Interviewer: The starting design is an antibody Fv against the bacterial toxin YoeB.

The target's sequence: MQTKIIQWDFDAWEDYLYWQTQDKKMLKKINQLVKDISRNPFEGIGKPEPLKGNLTGFWSRRIDGEHRLVYAVEDDKVLIFSCKGHYDD

The starting binder: VH: QVQLVQSGAEVKKPGASVKVSCKGSGYKDTKASTHWVRQAPGQRLEWIGEIVHVFILPKYNQKFKGRVTLTVDISASTAYMELSSLRSEDTAVYYCARASLDKQRHGADIWGQGTLVTVSS VL: DVVMTQSPLSLPVTPGEPASISCRSSQSLLDSHGNSYVNWYLQKPGQSPQLLIYGDSNRASGVPDRFSGSGSGTDFTLKISRVEAEDVGVYYCMQRYPVQRTFGQGTKVEIK

Co-folded model of the target and the binder:
Amino acid sequence: MQTKIIQWDFDAWEDYLYWQTQDKKMLKKINQLVKDISRNPFEGIGKPEPLKGNLTGFWSRRIDGEHRLVYAVEDDKVLIFSCKGHYDD
Amino acid sequence: QVQLVQSGAEVKKPGASVKVSCKGSGYKDTKASTHWVRQAPGQRLEWIGEIVHVFILPKYNQKFKGRVTLTVDISASTAYMELSSLRSEDTAVYYCARASLDKQRHGADIWGQGTLVTVSS
Amino acid sequence: DVVMTQSPLSLPVTPGEPASISCRSSQSLLDSHGNSYVNWYLQKPGQSPQLLIYGDSNRASGVPDRFSGSGSGTDFTLKISRVEAEDVGVYYCMQRYPVQRTFGQGTKVEIK
């Protein structure tokens, strides 16, 4: 099945807009990751791995050493939770 | 600061349903999940499920899947647990608890006061 | 599913003395990165549970440093270095890996 909907948490959207003005290289990486997720939700670029604990059900892909794209996949939707910072303890 | 206030005690007959509310305050609702846990008289704590608020993503203890529905109203900062087809064994105190989604390993650190649900014929 | 087994189930203590509670899982709780996911809760008489320890060994906010958690994989321990009267209640371990959450039977700590 192919994803047909991208749904953003509004704070994640604000982070996306932050990258648009502050670092377009980060924005381009995020776009590549989202495109790859839509084709291959759980494998591919950015070292996809499932999150655990409080974020069980979410996945992480690396944007760079500091930042992660955090997302979930439900049916035909990709749900973007965060694209700035990371969730390691 | 952050508080969870649950709806009042309920008395139900077998076969009925109950819906318990859990209203939060003092935190950003979209960055939280709500856990539901029950405790029958003299028994251990038992996890019912969790709902992640921002995308309305419930997860259930398989024991209760099919009888329990978790929902959240983000605009009202209120989570709900509905348990159907009640039996006398469902008599318990039902707790809600908040977990922050900022870190993976943090536990549920804010708990509601509990709601006694009594199921008797 | 993962079964969590606590020992002892009843623990009478004298104020000022140490206490130790054991919790064992039926299978390893380590993820692929070597992390475990065990929490400890205290339920005082007539109250809601309160978080004491998360992620095996981290004290929750406001928890006195006389409480400590340790362990990894299958064996976990909660220690109270000097028990106080306010520490009475039932202590629960809880595993939260991978998806299921299961509690131990509880350990009732009371002043003798």

How does it sit?

Designer: All structures and outcomes here are computed rather than measured. H: and L: mark the binder's heavy and light chains, each numbered sequentially; unprefixed residues are the target's.

Lysines in CDR-H1 meet the acidic D9 and D11, while CDR-H2 covers a hydrophobic patch around F58, L79 and F81. CDR-H3 and the light chain hold the loop from K52 to L55, with backbone hydrogen bonds converging on N54.

Interviewer: With that as the reference, is H:A32Y predicted to hold the target more firmly?

Designer: No, about as firmly. Neither alanine nor tyrosine at this CDR-H1 position keeps steady contact with the target, so the ring seems to add nothing. Alanine stays.

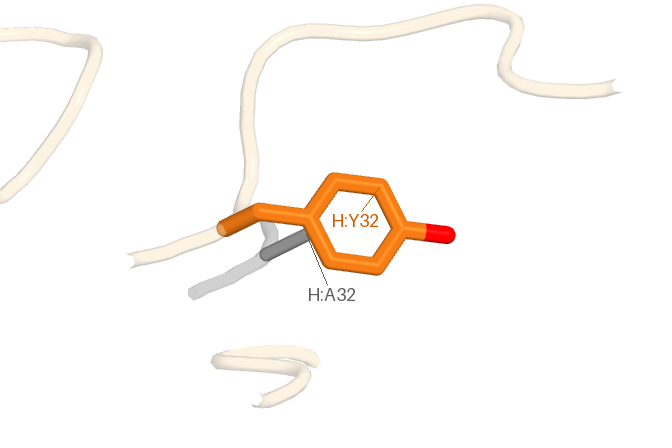
H:A32Y, with the old side chain gray and the new one orange; target residues, blue in close-ups, are too distant to appear here. Here and below, any dashes link polar atoms that lie close in one sampled model; only those that persist from model to model count as bonds in the text.

Interviewer: Does the binder do better with H:K31F?

Designer: No, predicted binding is far worse. This CDR-H1 lysine forms salt bridges with D9 and D11 and leans against F81. Phenylalanine cannot pair with the acids, a likely cause, though the mutant has no reliable pose to inspect.

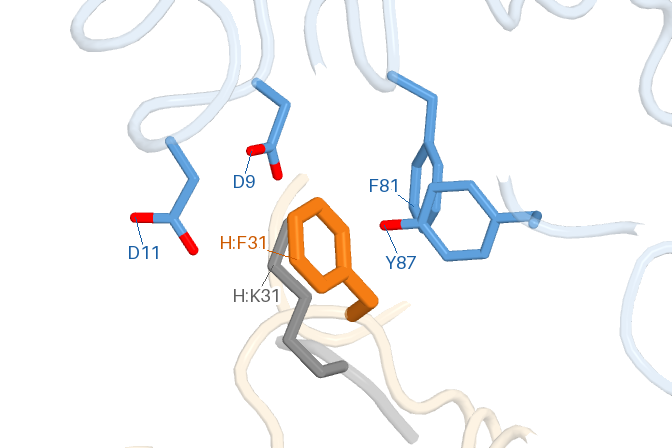
H:K31F beside the target's D9, D11, F81 and Y87.

Interviewer: Does H:V54Y favour or disfavour binding?

Designer: It strongly disfavours predicted binding. The valine, in CDR-H2, nestles against D9 and F81. With tyrosine the binder cannot be placed confidently, perhaps because the ring is too big for that space.

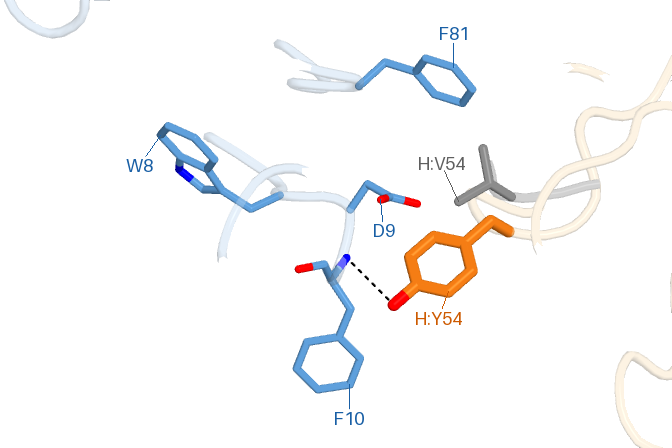
H:V54Y with the target's W8, D9, F10 and F81.

Interviewer: Would the H:K31S mutant bind better or worse than the reference?

Designer: Far worse, by prediction, and its pose is uncertain. Serine is short and neutral, unable to replace lysine's salt bridges to D9 and D11. Since a small polar residue and a large aromatic both fail, the missing charge is the likely common cause.

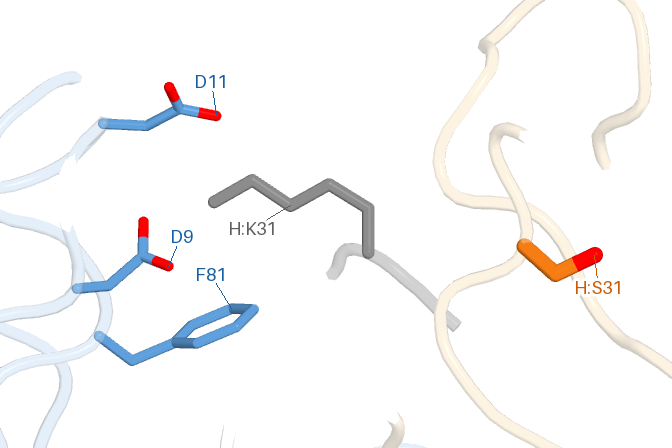
H:K31S laid onto the reference's pose, near the target's D9, D11 and F81.

Interviewer: Does H:F55Q make a better or a worse binder?

Designer: A far worse one, as modelled. This CDR-H2 phenylalanine lies across Q7, D9, F58, L79, I80 and F81. The mutant yields no trustworthy pose; flexible, polar glutamine probably cannot cover that largely nonpolar surface as a flat ring does.

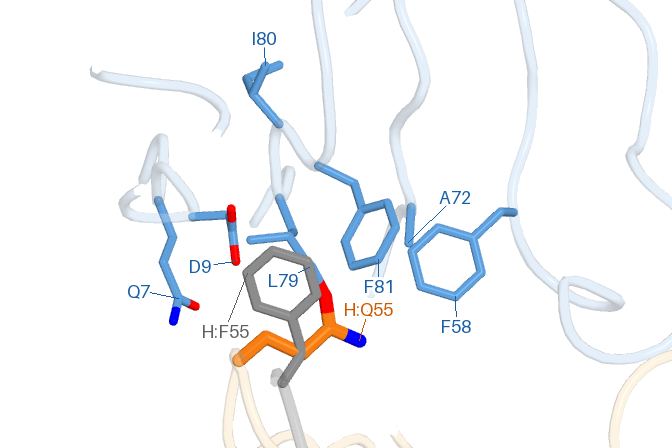
H:F55Q among the target's Q7, D9, F58, L79, I80 and F81.

Interviewer: Does H:K28Y make the association less stable?

Designer: No, predicted stability is about the same. The CDR-H1 lysine's salt bridge to D11 goes, and tyrosine finds no lasting partner. Elsewhere CDR-H3 gains contacts with G85, Y87 and D88, while CDR-H2 loses some packing against F58 and L79. These shifts may offset each other.

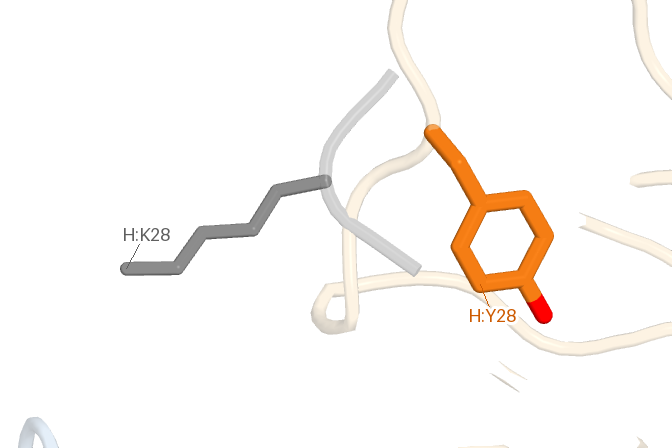
H:K28Y, with the old binder laid onto the new pose and no target residue near enough to draw.

Interviewer: Does H:K28Q leave the target bound more firmly than the reference does?

Designer: No, about as firmly in the prediction. Glutamine also gives up the D11 bridge, while contacts with P50, K52 and N54 appear elsewhere. Both replacements suggest this bridge is dispensable. The starting design remains the reference.

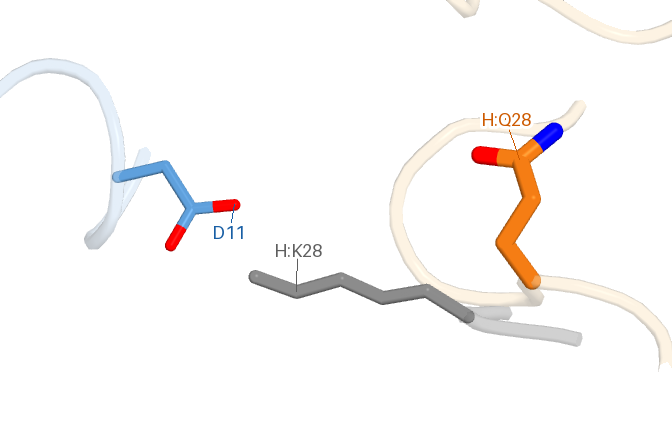
H:K28Q near the target's D11.

Interviewer: Is binding better with L:R96D?

Designer: Yes, it is predicted to be far better, and this becomes the reference. The CDR-L3 arginine touches G53 and hydrogen-bonds to N54. Aspartate still touches G53 and bonds to it backbone to backbone, while the backbone of H:G107 picks up N54. A shorter side chain may let the loops settle together. Reversing the charge near the loop carrying K52 could also help, though the aspartate forms no salt bridge.

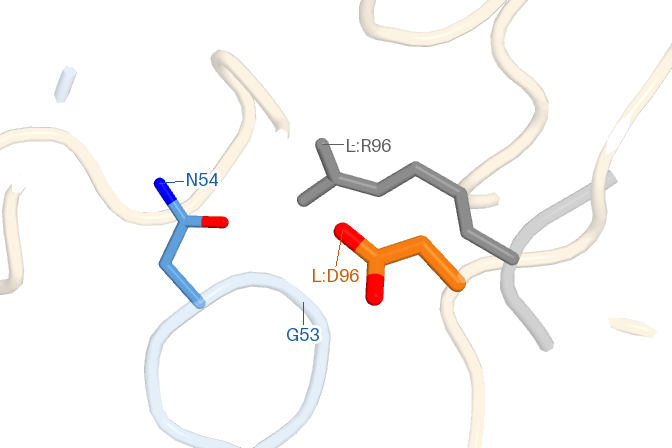
L:R96D beside the target's G53 and N54.

Interviewer: Comment on whether H:Q104P favours or disfavours binding.

Designer: It does neither, as computed, so glutamine stays. Proline at this CDR-H3 position loses the hydrogen bonds to K52 and D89, but keeps the backbone bond with N54 and rests against L55 and Y87. That suggests the backbone matters more here than the side-chain amide.

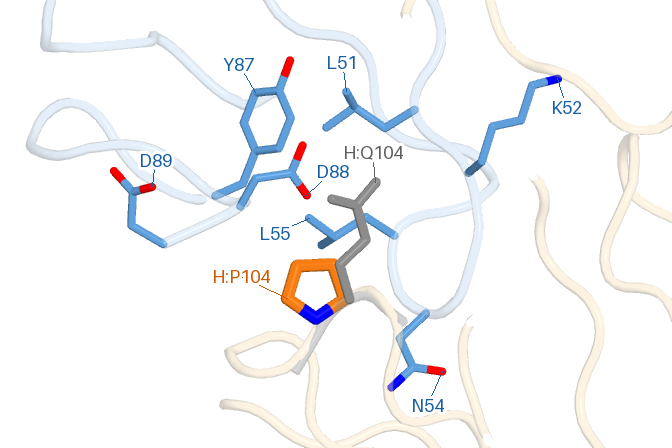
H:Q104P with target residues including K52, N54, L55, Y87 and D89.

Interviewer: Would H:V54W bind better or worse than the reference?

Designer: Far worse, the prediction says. Valine fits against D9 and F81, whereas tryptophan leaves no dependable pose. Together with the tyrosine result, this implies too little room for large aromatics.

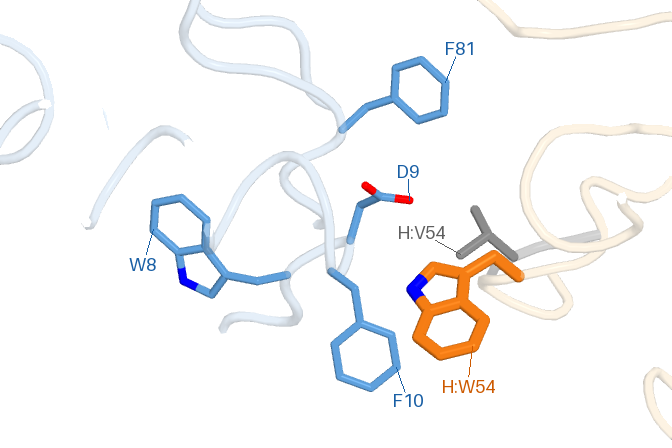
H:V54W with the target's W8, D9, F10 and F81.

Interviewer: Does H:K31R turn this into a better or a worse binder?

Designer: A better one, by prediction, and it joins L:R96D in the reference. Arginine keeps the D9 salt bridge, touches D11 and F81, and adds a hydrogen bond to the F81 backbone, although the D11 bridge is absent in this model. Its broad guanidinium group apparently supplies the charge that phenylalanine and serine lack, with more hydrogen-bond donors than lysine.

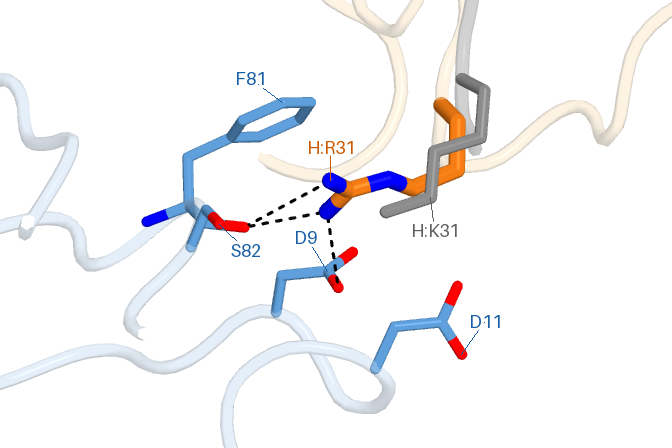
H:K31R beside the target's D9, D11, F81 and S82.

Interviewer: On this reference, does H:A32Y destabilise the association?

Designer: No, computed stability is about the same. Again neither residue steadily engages the target. Contacts shift a little elsewhere, with no net benefit, so alanine remains.

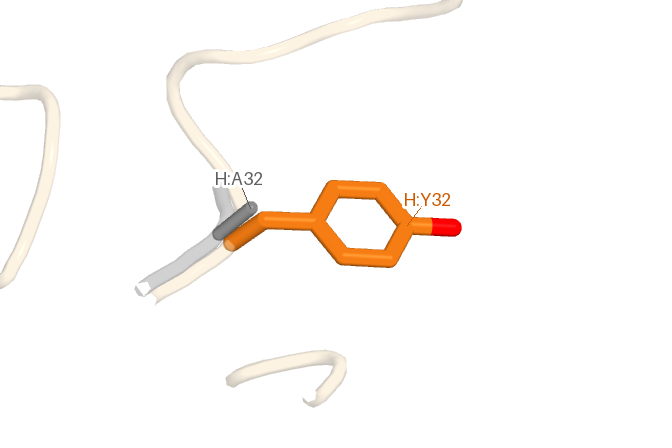
H:A32Y, with no target residue close enough to show.

Interviewer: Is the target held more firmly with H:G107Y?

Designer: No, less firmly, as modelled. This CDR-H3 glycine bonds to N54 through its backbone. Tyrosine instead presses against G53 and N54, while H:K103 and H:Q104 lose their backbone bonds to N54, and H:Q104 its bond to K52. The bulk probably disrupts a network worth more than the added packing.

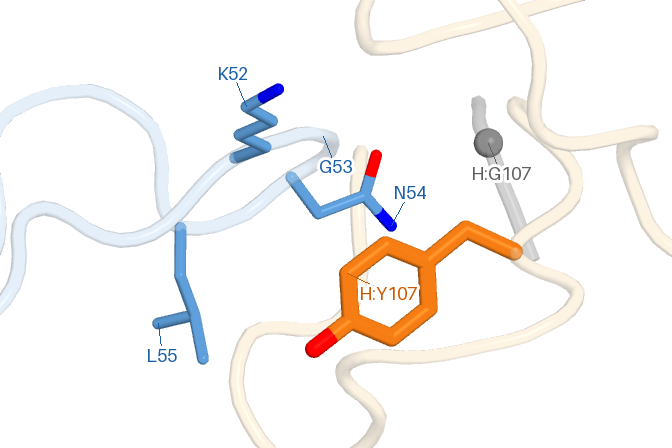
H:G107Y with the target's K52, G53, N54 and L55.

Interviewer: Does H:V52Y improve binding?

Designer: No, predicted binding is far worse, so valine stays. Both residues reach F58 from CDR-H2, and tyrosine adds a hydrogen bond to the T56 backbone. H:L101 loses its contact with F58, hinting at crowding, but the contacts don't fully explain so large a drop.

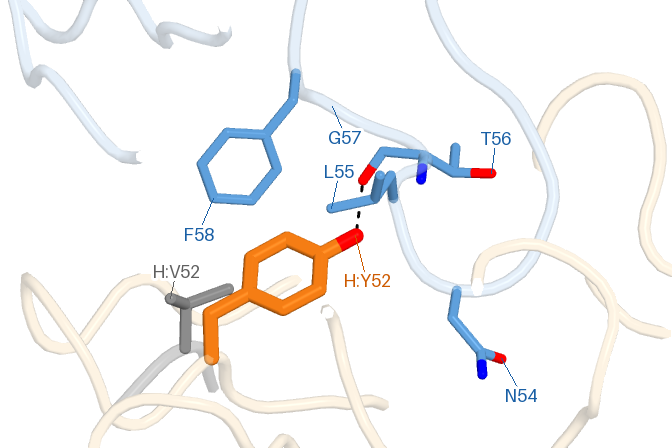
H:V52Y along the target's loop from N54 to F58.

Interviewer: Does L:P98H favour or disfavour binding?

Designer: It favours predicted binding and is carried forward. Proline and histidine at this CDR-L3 position both merely graze T56, so direct contacts don't explain the gain. Elsewhere L:H33 gains contact with E49, while L:S32 loses its bond to E49 and L:D31 its contact with K52. Removing proline's backbone constraint may let the loop adjust.

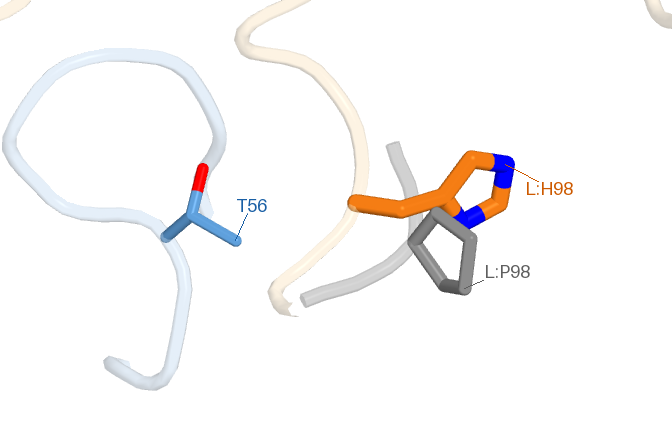
L:P98H near the target's T56.

Interviewer: Which design ranks best overall?

Designer: L:R96D/H:K31R/L:P98H, which has a confidently modelled interface and is predicted to bind far better than the start.

Its sequence: VH: QVQLVQSGAEVKKPGASVKVSCKGSGYKDTRASTHWVRQAPGQRLEWIGEIVHVFILPKYNQKFKGRVTLTVDISASTAYMELSSLRSEDTAVYYCARASLDKQRHGADIWGQGTLVTVSS VL: DVVMTQSPLSLPVTPGEPASISCRSSQSLLDSHGNSYVNWYLQKPGQSPQLLIYGDSNRASGVPDRFSGSGSGTDFTLKISRVEAEDVGVYYCMQDYHVQRTFGQGTKVEIK

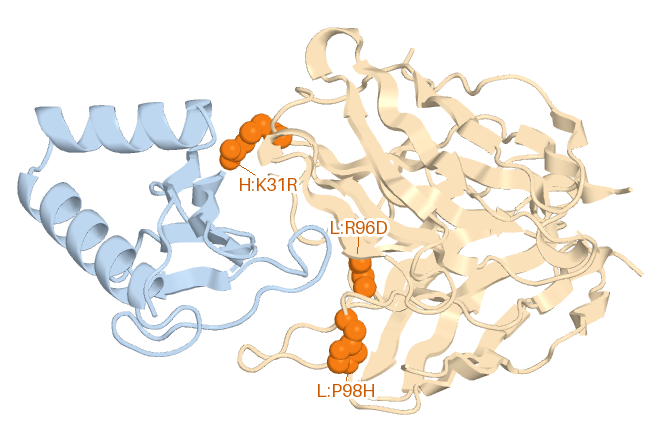
The final complex, target pale blue and binder pale orange, with the side chains of L:R96D/H:K31R/L:P98H as orange spheres.

Interviewer: What does this target want from a binder?

Designer: The predictions favour a long, positive side chain at H:31 facing D9 and D11, preferably arginine. Over F58 and F81, they favour the ring of H:F55 alongside compact valines at H:52 and H:54. Around G53 and N54, they favour backbone hydrogen bonding, with glycine at H:107 and aspartate rather than arginine at L:96. Histidine outranks proline at L:98, for unclear reasons.

H:28, H:32 and H:104 tolerate the changes tried. The predictions argue against removing the charge at H:31, trading the H:55 ring for a polar side chain, or putting bulky aromatics at H:52, H:54 or H:107.